# Reading an antibody interface with MamB

The target is the magnetosome protein MamB from Magnetospira sp., possibly just one domain of it: MGSSHHHHHHSSGLVPRGSHMNDVLVDAYNIAKDSQHVHGVHYIRGRNVGEDVHLDINIYVDADLKVFESDLVADAIRRKIEAEVDHVRDVHVGVTPVRIAA

The starting binder is an antibody Fv: VH: EVQLQQSGPGLVKPSQTLSLTCAISGDSVSSRGSFWNWIRQSPSRGLEWLGRTYYSSSWRNDYAVSVKSRITINPDTSKNQFSLQLNSVTPEDTAVYYCARPRDNDGNAWNPNTLGVWGQGTMVTVSS VL: QAVVTQPASVSGSPGQSITISCTGTSSDIGGDVYISWYQQHPGKAPKLIIYENSKRPSGISYRFSGSKSGNTASLTISGLQAEDEANYYCSSLPHDDSFGGGTKVTVL

Co-folded model of the target and the binder:
């Protein structure tokens, strides 16, 4: 759903800073925020590398998840971002356990 | 240049609905990457983020847990504005209310909570 | 609870440098987590003065510098001037409700 109908042209022969950045950040944010067992997005960092965005995203997960469960959550998010977000190349998903109040 | 101009009444009676509007110039309320936030500030609670609205395939909202049951934030694309409604107010809701938008992304770390553009503030007193 | 903690007040004389601390846990302020700083004069909205720990938005004086070491972020104001008298807030990205309690800077 994200930016699949994006028809803007970028400057030819240049690697413009942030040309796809806002779309990548928002689409990745929503994928992570909407994912099972995620209680929020800790941070997102995008970096232009050529025409692609390298993405480093960290999510909050319930501290009661077992280690392998949090790894599965992170891996599922990484795969979904790589599959659904255009112009993304390297996605790293980290987790931060948190205690959720009431 | 993006500017935010707030409007709304400054006095609200207990149990009624607080309603404020933030008009946007220099940007569109539906712009991708633009998150439209409300923050309030009181001496007892300090700066307190209340929630946001933004467009991503559809209109989405995030609300602070402390007000989630009472808050609604809506865009108005025809007027290029967004609003705050806070139901069932008490004197504890007395505060200066600000609308805010994130700074433009320059390719570094991003989060909708890095607030680079702020409205002028609206003092709202909840009193009989 | 506040994610980050600031001193209630800091004072200095004109021309001095002062530093305001912002402290939290390793998950809330350490590592790759970024900190923002806001300045607020009485009756005015907060203004973003530092983002990503140490970067200044356009129009912010070079007298304001930010740093982070371990679980403490610091805002330093060099060449203190009367106009710097204000409240200063740190905020831990990406927490939604992450503002520190604020530090009142008094210029003596």
């Amino acid at each position: 759903m994200g930016s699949s109908h994006h028809h803007h042209h970028h400057s030819s022969g240049l690697v413009p800073r942030g040309s796809h950045m806002n779309d990548v950040l928002v689409d990745a944010y929503n994928i992570a925020k909407d994912s099972q067992h995620v209680h929020g997005v800790h941070y997102i960092r995008g970096r232009n590398v050529g025409e692609d965005v390298h993405l480093d995203i960290n999510i909050y997960v319930d501290a009661d998840l077992k280690v392998f469960e949090s790894d599965l959550v992170a891996d599922a998010i990484r795969r979904k971002i790589e599959a659904e977000v255009d112009h993304v190349r390297d996605v790293h998903v980290g987790v931060t356990p948190v205690r959720i109040a009431a | 240049e993006v500017q935010l101009q707030q409007s709304g009444p400054g006095l609200v009676k207990p149990s009624q609905t607080l309603s404020l509007t933030c008009a946007i110039s220099g940007d569109s309320v539906s712009s991708r990457g633009s998150f439209w936030n409300w923050i309030r500030q009181s001496p007892s609670r300090g700066l307190e983020w209340l929630g946001r609205t933004y467009y991503s395939s559809s209109w989405r909202n995030d609300y602070a847990v402390s007000v989630k049951s009472r808050i609604t934030i809506n865009p108005d694309t025809s007027k290029n504005q967004f609003s705050l409604q806070l139901n069932s107010v008490t004197p504890e809701d007395t505060a200066v209310y600000y609308c805010a938008r994130p700074r433009d992304n320059d390719g570094n770390a991003w989060n909708p909570n890095t607030l680079g553009v702020w409205g002028q503030g609206t003092m709202v007193t909840v009193s009989s | 609870q506040a994610v980050v903690t600031q001193p209630a007040s800091v004072s200095g004389s004109p021309g001095q440098s002062i530093t305001i601390s912002c402290t939290g846990t390793s998950s809330d302020i350490g590592g790759d987590v970024y900190i923002s700083w806001y300045q607020q004069h009485p009756g005015k909205a907060p203004k973003l003065i530092i983002y990503e720990n140490s970067k200044r938005p356009s129009g912010i004086s070079y007298r304001f510098s930010g740093s982070k070491s371990g679980n403490t972020a610091s805002l330093t104001i060099s060449g203190l001037q009367a106009e710097d008298e204000a409240n200063y807030y740190c905020s831990s990205l990406p927490h939604d409700d992450s503002f520190g309690g604020g530090t009142k800077v008094t210029v003596l």

The site combines a helix, where L25, V26 and Y29 lie among the polar D23, D27, N30 and K33, with neighbouring strands carrying H42 to R45 and Y60. The heavy chain (HC) covers the helix and reaches the strands, where the light chain (LC) also sits.

Antibody residues carry HC or LC, and bare residue names belong to MamB. Numbering is sequential along each chain. Every structure and binding change here is computed by a model that assesses predicted interfaces, and none is measured. Each design is built on and compared with the incumbent, the best design so far.

## The strands around Y43 and R45

LC D32, in CDR-L1, lies against Y43 and R45, hydrogen-bonding to the first and forming a salt bridge with the second. How would LC D32N change the predicted interaction?

It likely wouldn't change it, and the incumbent stays. The neutral asparagine only grazes H42 and Y43, which suggests that the salt bridge contributes little overall.

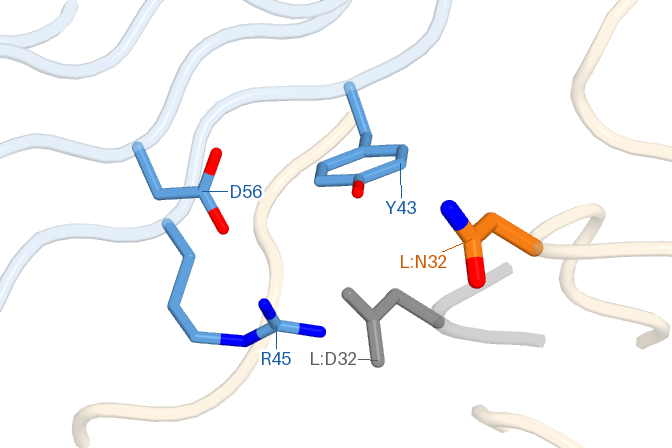
LC D32N is shown near Y43 and R45, with the old side chain gray, the new one orange and target residues blue. Each close-up shows one of several predicted models, with close polar atoms joined by dashes; the text goes by what most predictions agree on, which may be fewer bonds.

In CDR-H3, HC N105 rests on L25 and HC N108 brushes G46. Is HC N105E/N108Y predicted to be tolerated without loss of affinity?

No, predicted affinity falls. The tyrosine gains a backbone hydrogen bond with G46, but the glutamate finds no steady partner, and the pose shifts, pulling LC D32 off Y43. A charge may be a poor match for the nonpolar L25, though either swap could be responsible.

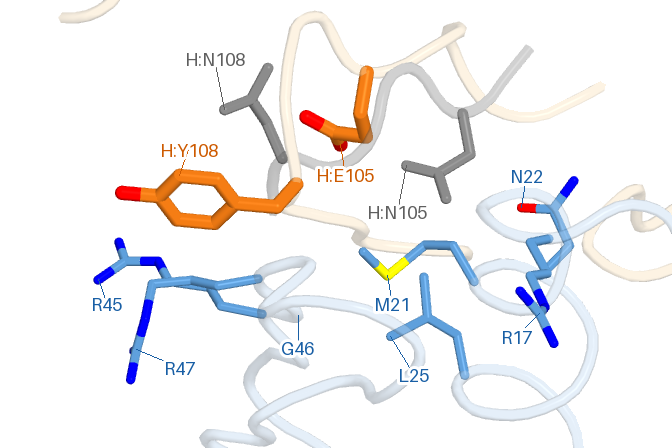
HC N105E/N108Y is shown with L25, R45 and G46.

## The helix and its border with the strands

HC R60, in CDR-H2, touches N30 and pairs with D34, close to the like-charged K33. HC W110, in CDR-H3, contacts L25, Y29 and I44 and shares a backbone hydrogen bond with I44. Is HC R60Y/W110F likely to strengthen binding in the model?

No, it probably weakens it. No reliable pose emerges, so the new contacts are unknown. Phenylalanine may be too small to span helix and strand, but the swaps cannot be separated.

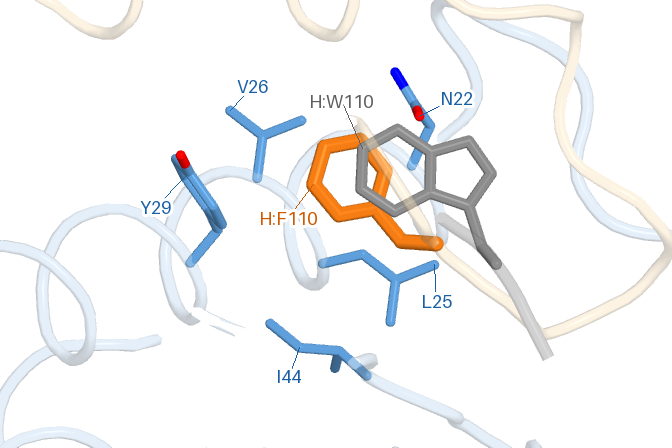
HC W110F is shown with L25, Y29 and I44.

HC R60 still sits between the acidic D34 and the basic K33. How would HC R60Q alone change the predicted interaction?

It would strengthen it, and this design becomes the incumbent. Glutamine keeps the N30 contact, HC Y54 joins it there, and HC N61 gains a backbone hydrogen bond to K33. Relieving repulsion from K33 plausibly outweighs losing the salt bridge. Across the site, LC D32 loses its bond to Y43 and LC H95 leaves Y60.

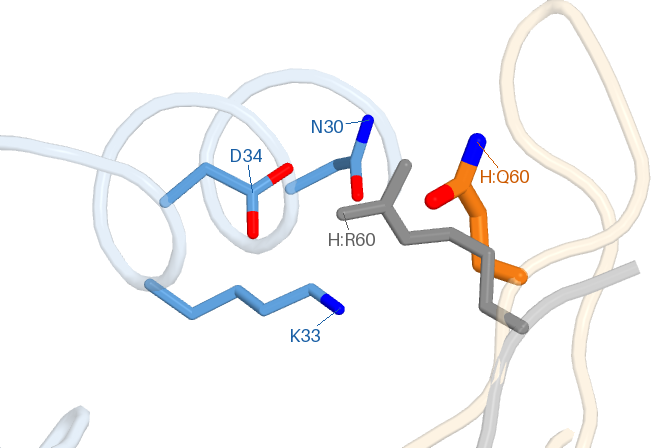
HC R60Q is shown with N30, K33 and D34.

## Around H42, Y43 and Y60

LC D32 now only skims H42 and Y43. In CDR-L3, LC L93 grazes H42 and LC P94 grazes Y60. Is LC D32N/L93Y/P94L expected to be tolerated without loss of affinity?

Yes, and predicted affinity even improves, so all three swaps carry forward. In a shifted pose, the asparagine makes a backbone hydrogen bond to H42, the tyrosine settles against H42, and the leucine packs against Y60 with a backbone hydrogen bond as well. LC D32N was neutral earlier, so closer packing by CDR-L3 is the likelier explanation.

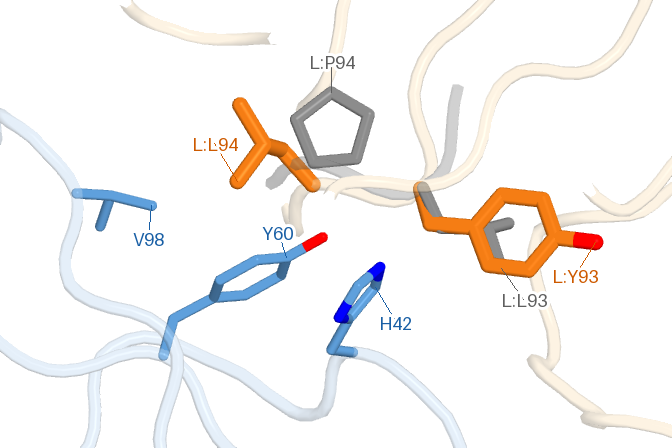
LC L93Y/P94L is shown with H42, Y60 and V98.

HC A109, in CDR-H3, rests against Y43, while LC D97, in CDR-L3, has no lasting target contact. Is HC A109R with LC D97P likely to strengthen predicted binding?

Yes, likely, and both swaps join the incumbent. The arginine hydrogen-bonds to Y43 and lies along Y43 and R45, a surface its long side chain and flat tip seem to suit despite the like charge. The proline has no steady contact but might stiffen its loop, and LC N32 now reaches T96 and P97. Neither swap is tested alone.

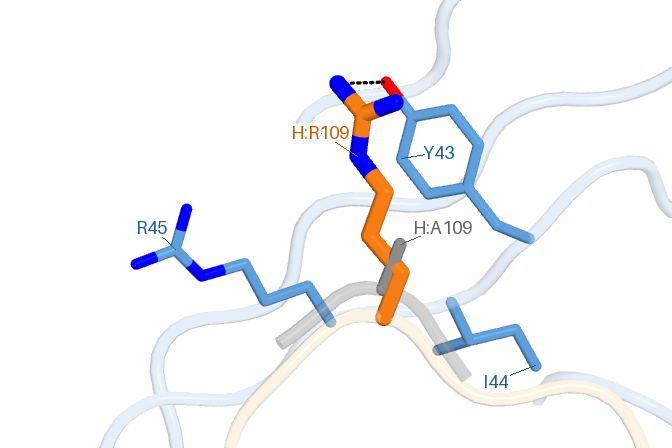
HC A109R is shown with Y43, I44 and R45.

## The helix face and the light-chain rim

HC R32, in CDR-H1, touches N22 and forms salt bridges with D23 and D27. HC S56, in CDR-H2, hydrogen-bonds to D27 and touches N30. How would HC R32K/S56N change the predicted interaction?

It would weaken it. Lysine keeps only the D27 salt bridge, and asparagine keeps only the N30 contact. HC F35 also leaves V26 and Y29, and HC R52 loses its bond to Y29. Arginine's forked tip may serve two acids better than lysine can, though the serine's loss could matter too.

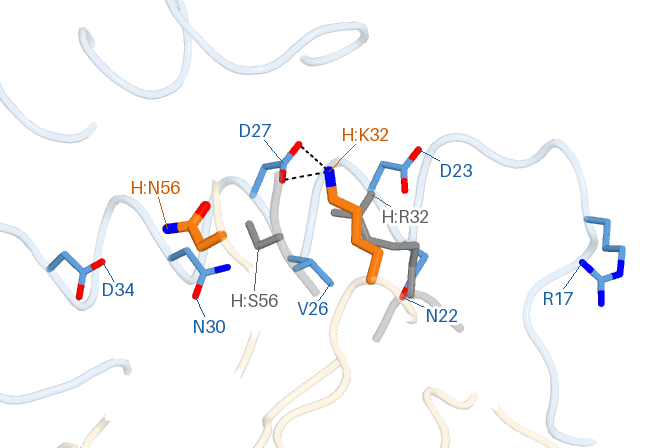
HC R32K/S56N is shown with D23, D27 and N30.

In CDR-H2, HC R52 hydrogen-bonds to Y29, and HC Y54 covers V26, Y29, N30 and K33 while bonding to N30. LC L94 sits against Y60. Is HC R52K/Y54D with LC L94I tolerated without loss of modelled affinity?

No, predicted affinity drops sharply. The isoleucine touches H39, Y60 and V98, but the lysine hardly reaches Y29 and the aspartate retains only the N30 hydrogen bond. Stripping a broad aromatic cover from the helix is a plausible main cause.

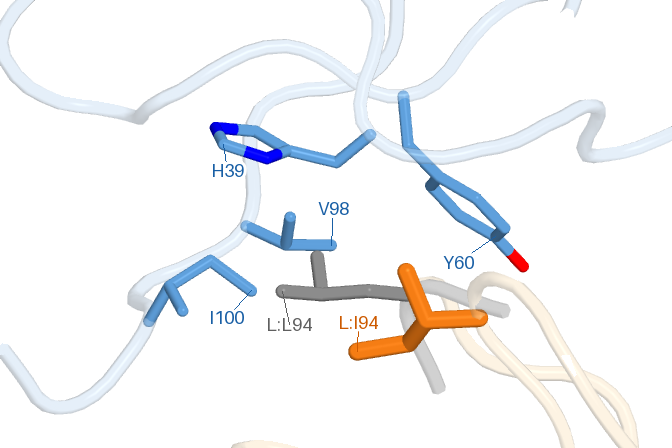
LC L94I is shown with H39, Y60 and V98.

HC Y55, in CDR-H2, brushes V26, and LC S26, in CDR-L1, brushes R99. Is HC Y55F with LC S26T likely to strengthen computed binding?

No, it is probably neutral, and the incumbent stays. Phenylalanine remains just as peripheral, while threonine gains a backbone hydrogen bond with A101. Conservative swaps at the rim appear to matter little.

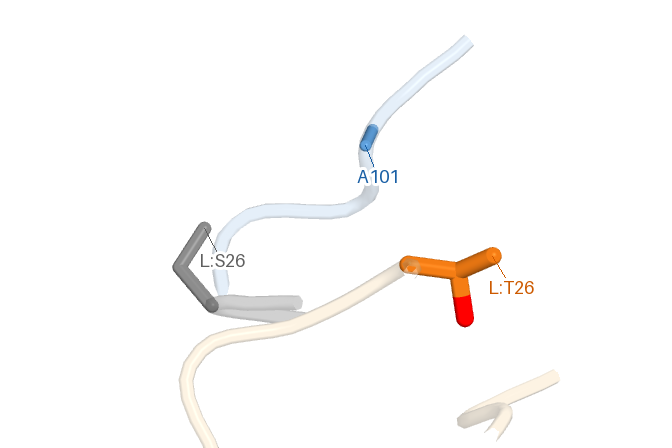
LC S26T is shown beside A101, with the old binder laid onto the new pose.

HC S56 contacts D27 and N30. HC N105 now only skirts M21, N22 and L25, and HC N108 skirts I44 and R45. How would HC S56K/N105V/N108V change the predicted interaction?

It would weaken it greatly. Lysine trades the D27 bond for a salt bridge with D34 and a bond to the N30 backbone. HC V105 meets N22, while HC V108 stays marginal. The pose shifts, costing HC F35 its V26 contact and HC R52 its Y29 bond. The long lysine or the branched valines may unsettle the existing fit.

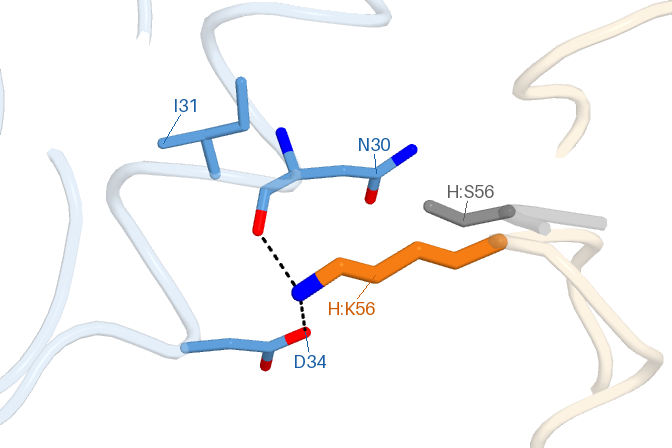
HC S56K is shown with N30 and D34, with the old binder laid onto the new pose.

HC F35, in CDR-H1, lies against V26 and Y29. Is HC F35Q predicted to be tolerated without loss of affinity?

No, affinity is expected to fall. Glutamine hydrogen-bonds to N30 instead, and the pose moves, breaking the bonds from HC R52 to Y29 and HC Y54 to N30. Like charges also draw together, HC R52 with K33 and HC D62 with D34. This single swap suggests that a polar bond cannot replace the ring's nonpolar packing.

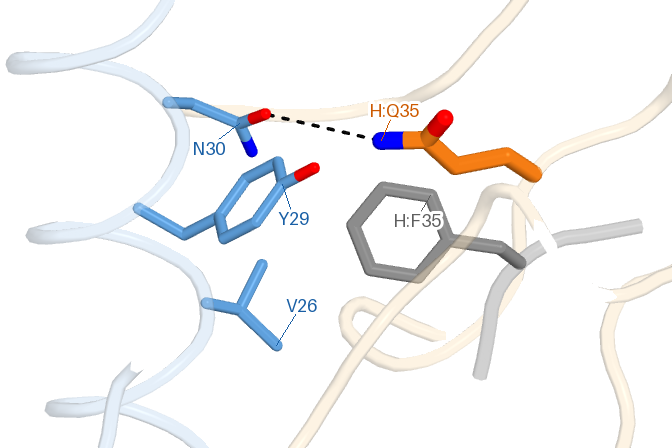
HC F35Q is shown with V26, Y29 and N30.

HC S56 bonds to D27, HC R109 bonds to Y43 and lies along R45, and HC N113, in CDR-H3, has no steady contact. Is HC S56L/R109K/N113T likely to strengthen predicted binding?

No, it probably weakens it. Leucine spreads over V26, Y29, N30 and K33 but gives up the D27 bond, and the shifted pose takes HC F35 off V26. Lysine loses the Y43 bond and puts its charge near R45, while threonine stays uninvolved. The added packing apparently fails to repay these losses.

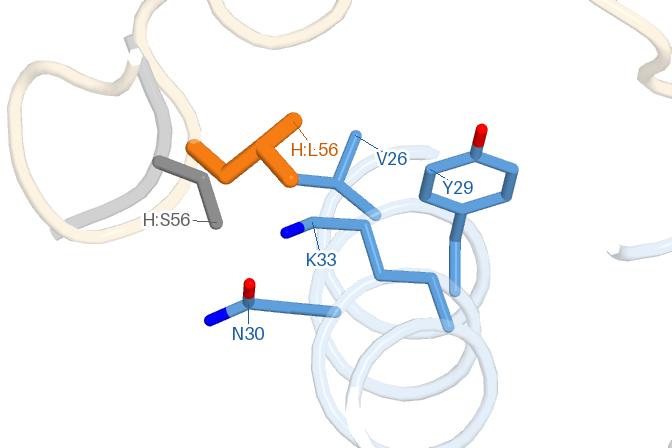
HC S56L is shown with V26, Y29, N30 and K33, with the old binder laid onto the new pose.

## Y60, Y29 and their surroundings

LC L94 rests on Y60. How would LC L94P, which restores the starting residue, change the predicted interaction?

It would weaken it. Proline still meets Y60, but LC N32 and LC Y93 lose their bonds to the backbones of P97 and H42, and LC H95 leaves G40. Leucine thus appears to matter in its own right, perhaps by allowing a loop shape that positions its neighbours.

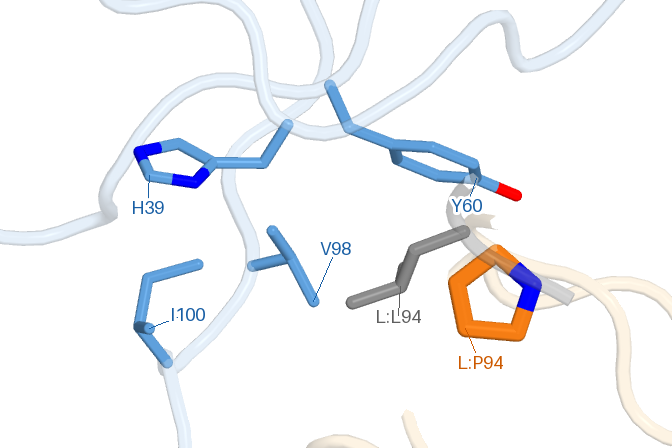
LC L94P is shown with H39, Y60 and V98.

HC Y54 spans the helix from V26 to K33, HC Y55 brushes V26, and HC N105 skirts M21, N22 and L25. Is HC Y54S/Y55F/N105Q expected to be tolerated without loss of affinity?

No, predicted affinity is lost. Serine scarcely reaches N30, phenylalanine stays peripheral, and glutamine has no steady partner. HC R109 also loses its Y43 bond. Since HC Y55F appeared in a neutral design, the missing HC Y54 ring is the leading suspect.

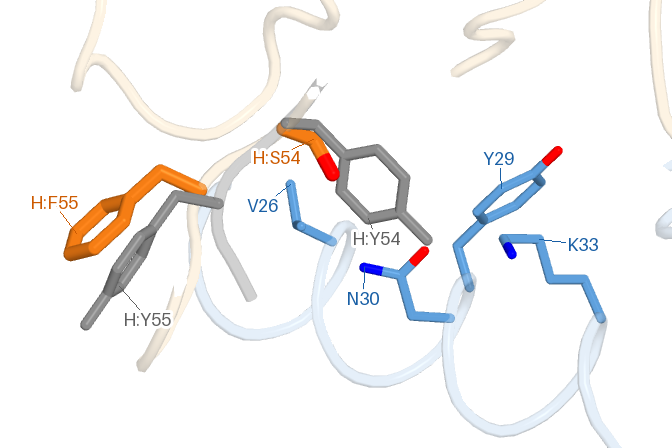
HC Y54S/Y55F is shown with V26, Y29, N30 and K33.

HC R52 bonds to Y29, LC V33 in CDR-L1 grazes Y60 and V98, and LC L94 packs against Y60. Is HC R52L with LC V33I/L94A likely to strengthen modelled binding?

No, it probably weakens it greatly, and the model cannot place the antibody with confidence. Leucine cannot make arginine's side-chain hydrogen bond, and alanine offers Y60 little surface, but without a pose these explanations remain guesses.

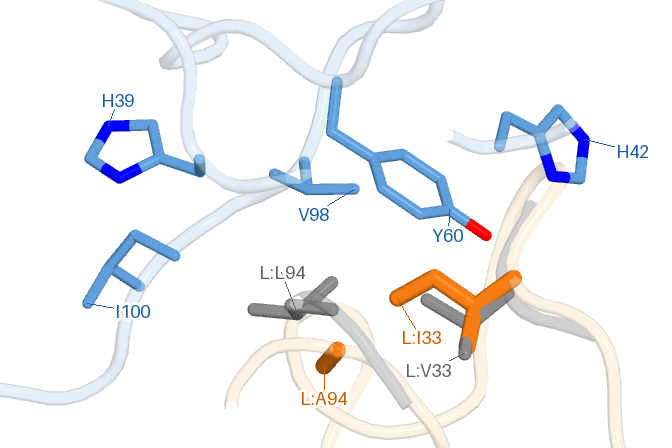
LC V33I/L94A is shown with H42, Y60 and V98, with the variant laid onto the earlier design's pose.

## The target's tail and strand edge

LC S27, in CDR-L1, touches R99 and I100. How would LC S27N change the predicted interaction?

It likely wouldn't change it, so the incumbent stays. Asparagine hydrogen-bonds with the R99 backbone, while LC N32 loses its bond to the P97 backbone. The gain and loss may roughly cancel.

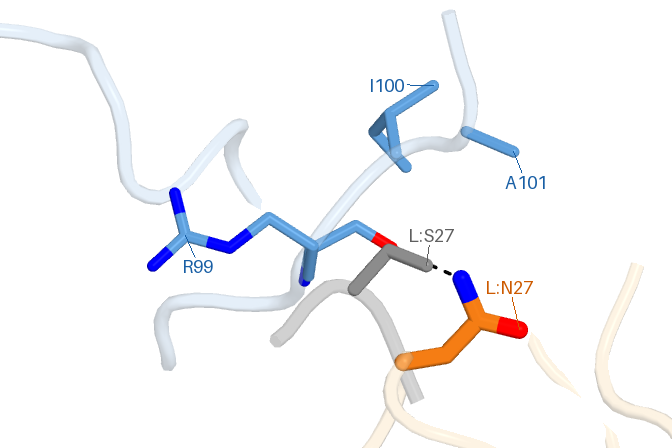
LC S27N is shown with R99, I100 and A101.

HC R109 engages Y43 and R45, HC W110 contacts L25 and I44, and LC H95, in CDR-L3, lies against H39 and G40, bonding to the H39 backbone. Is HC R109Y/W110Y with LC H95D tolerated without loss of computed affinity?

No, predicted affinity falls steeply. HC Y109 keeps the packing but loses the Y43 bond, and the aspartate barely reaches H39. HC Y110 keeps the I44 backbone bond and adds V26 and Y29, yet HC F35 leaves V26 and HC R52 loses Y29. The scattered losses may add up, with no single swap clearly to blame.

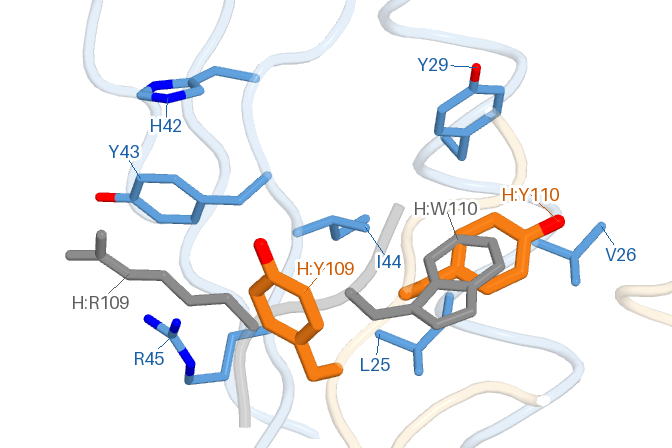
HC R109Y/W110Y is shown with L25, Y29, Y43, I44 and R45.

## What MamB wants from a binder

The best design carries HC R60Q/A109R and LC D32N/L93Y/P94L/D97P. Its interface is confidently modelled, and it is predicted to bind far better than the start: VH: EVQLQQSGPGLVKPSQTLSLTCAISGDSVSSRGSFWNWIRQSPSRGLEWLGRTYYSSSWQNDYAVSVKSRITINPDTSKNQFSLQLNSVTPEDTAVYYCARPRDNDGNRWNPNTLGVWGQGTMVTVSS VL: QAVVTQPASVSGSPGQSITISCTGTSSDIGGNVYISWYQQHPGKAPKLIIYENSKRPSGISYRFSGSKSGNTASLTISGLQAEDEANYYCSSYLHDPSFGGGTKVTVL

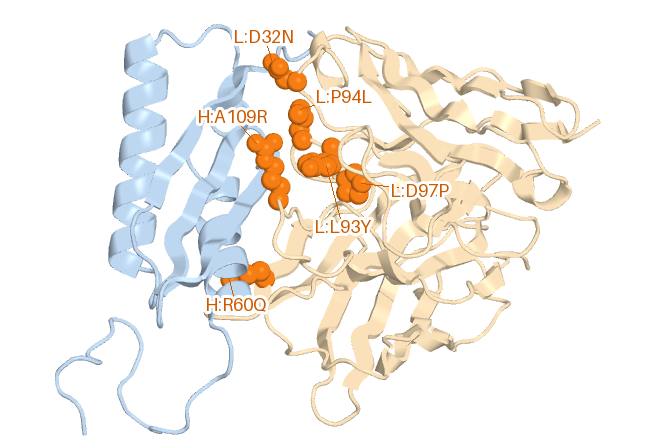
The whole final complex shows MamB in pale blue, the antibody in pale orange and the changed side chains as orange spheres.

On the helix, the predictions favor aromatic cover over V26 and Y29 from HC F35 and HC Y54. Around it, they favor HC R32 for D23 and D27, HC R52 for Y29, a small hydroxyl at HC S56 for D27, and neutral HC Q60 near K33, which pairs with HC D62.

On the strands, they favor HC W110 linking L25 to I44, HC R109 along Y43 and R45, and leucine over proline at LC 94 against Y60. LC N32, LC Y93 and LC H95 add hydrogen bonds along the target's backbone. Only HC Q60, HC F35 and LC L94 have support from single swaps, so the other preferences are less certain.

The predictions argue against shrinking the central aromatics, exchanging the contacting arginines for lysine, enlarging HC S56 or restoring positive charge at HC 60. Extra rim contacts bring little, and a new salt bridge or hydrogen bond seems a poor trade when it disturbs the fit around V26 and Y29.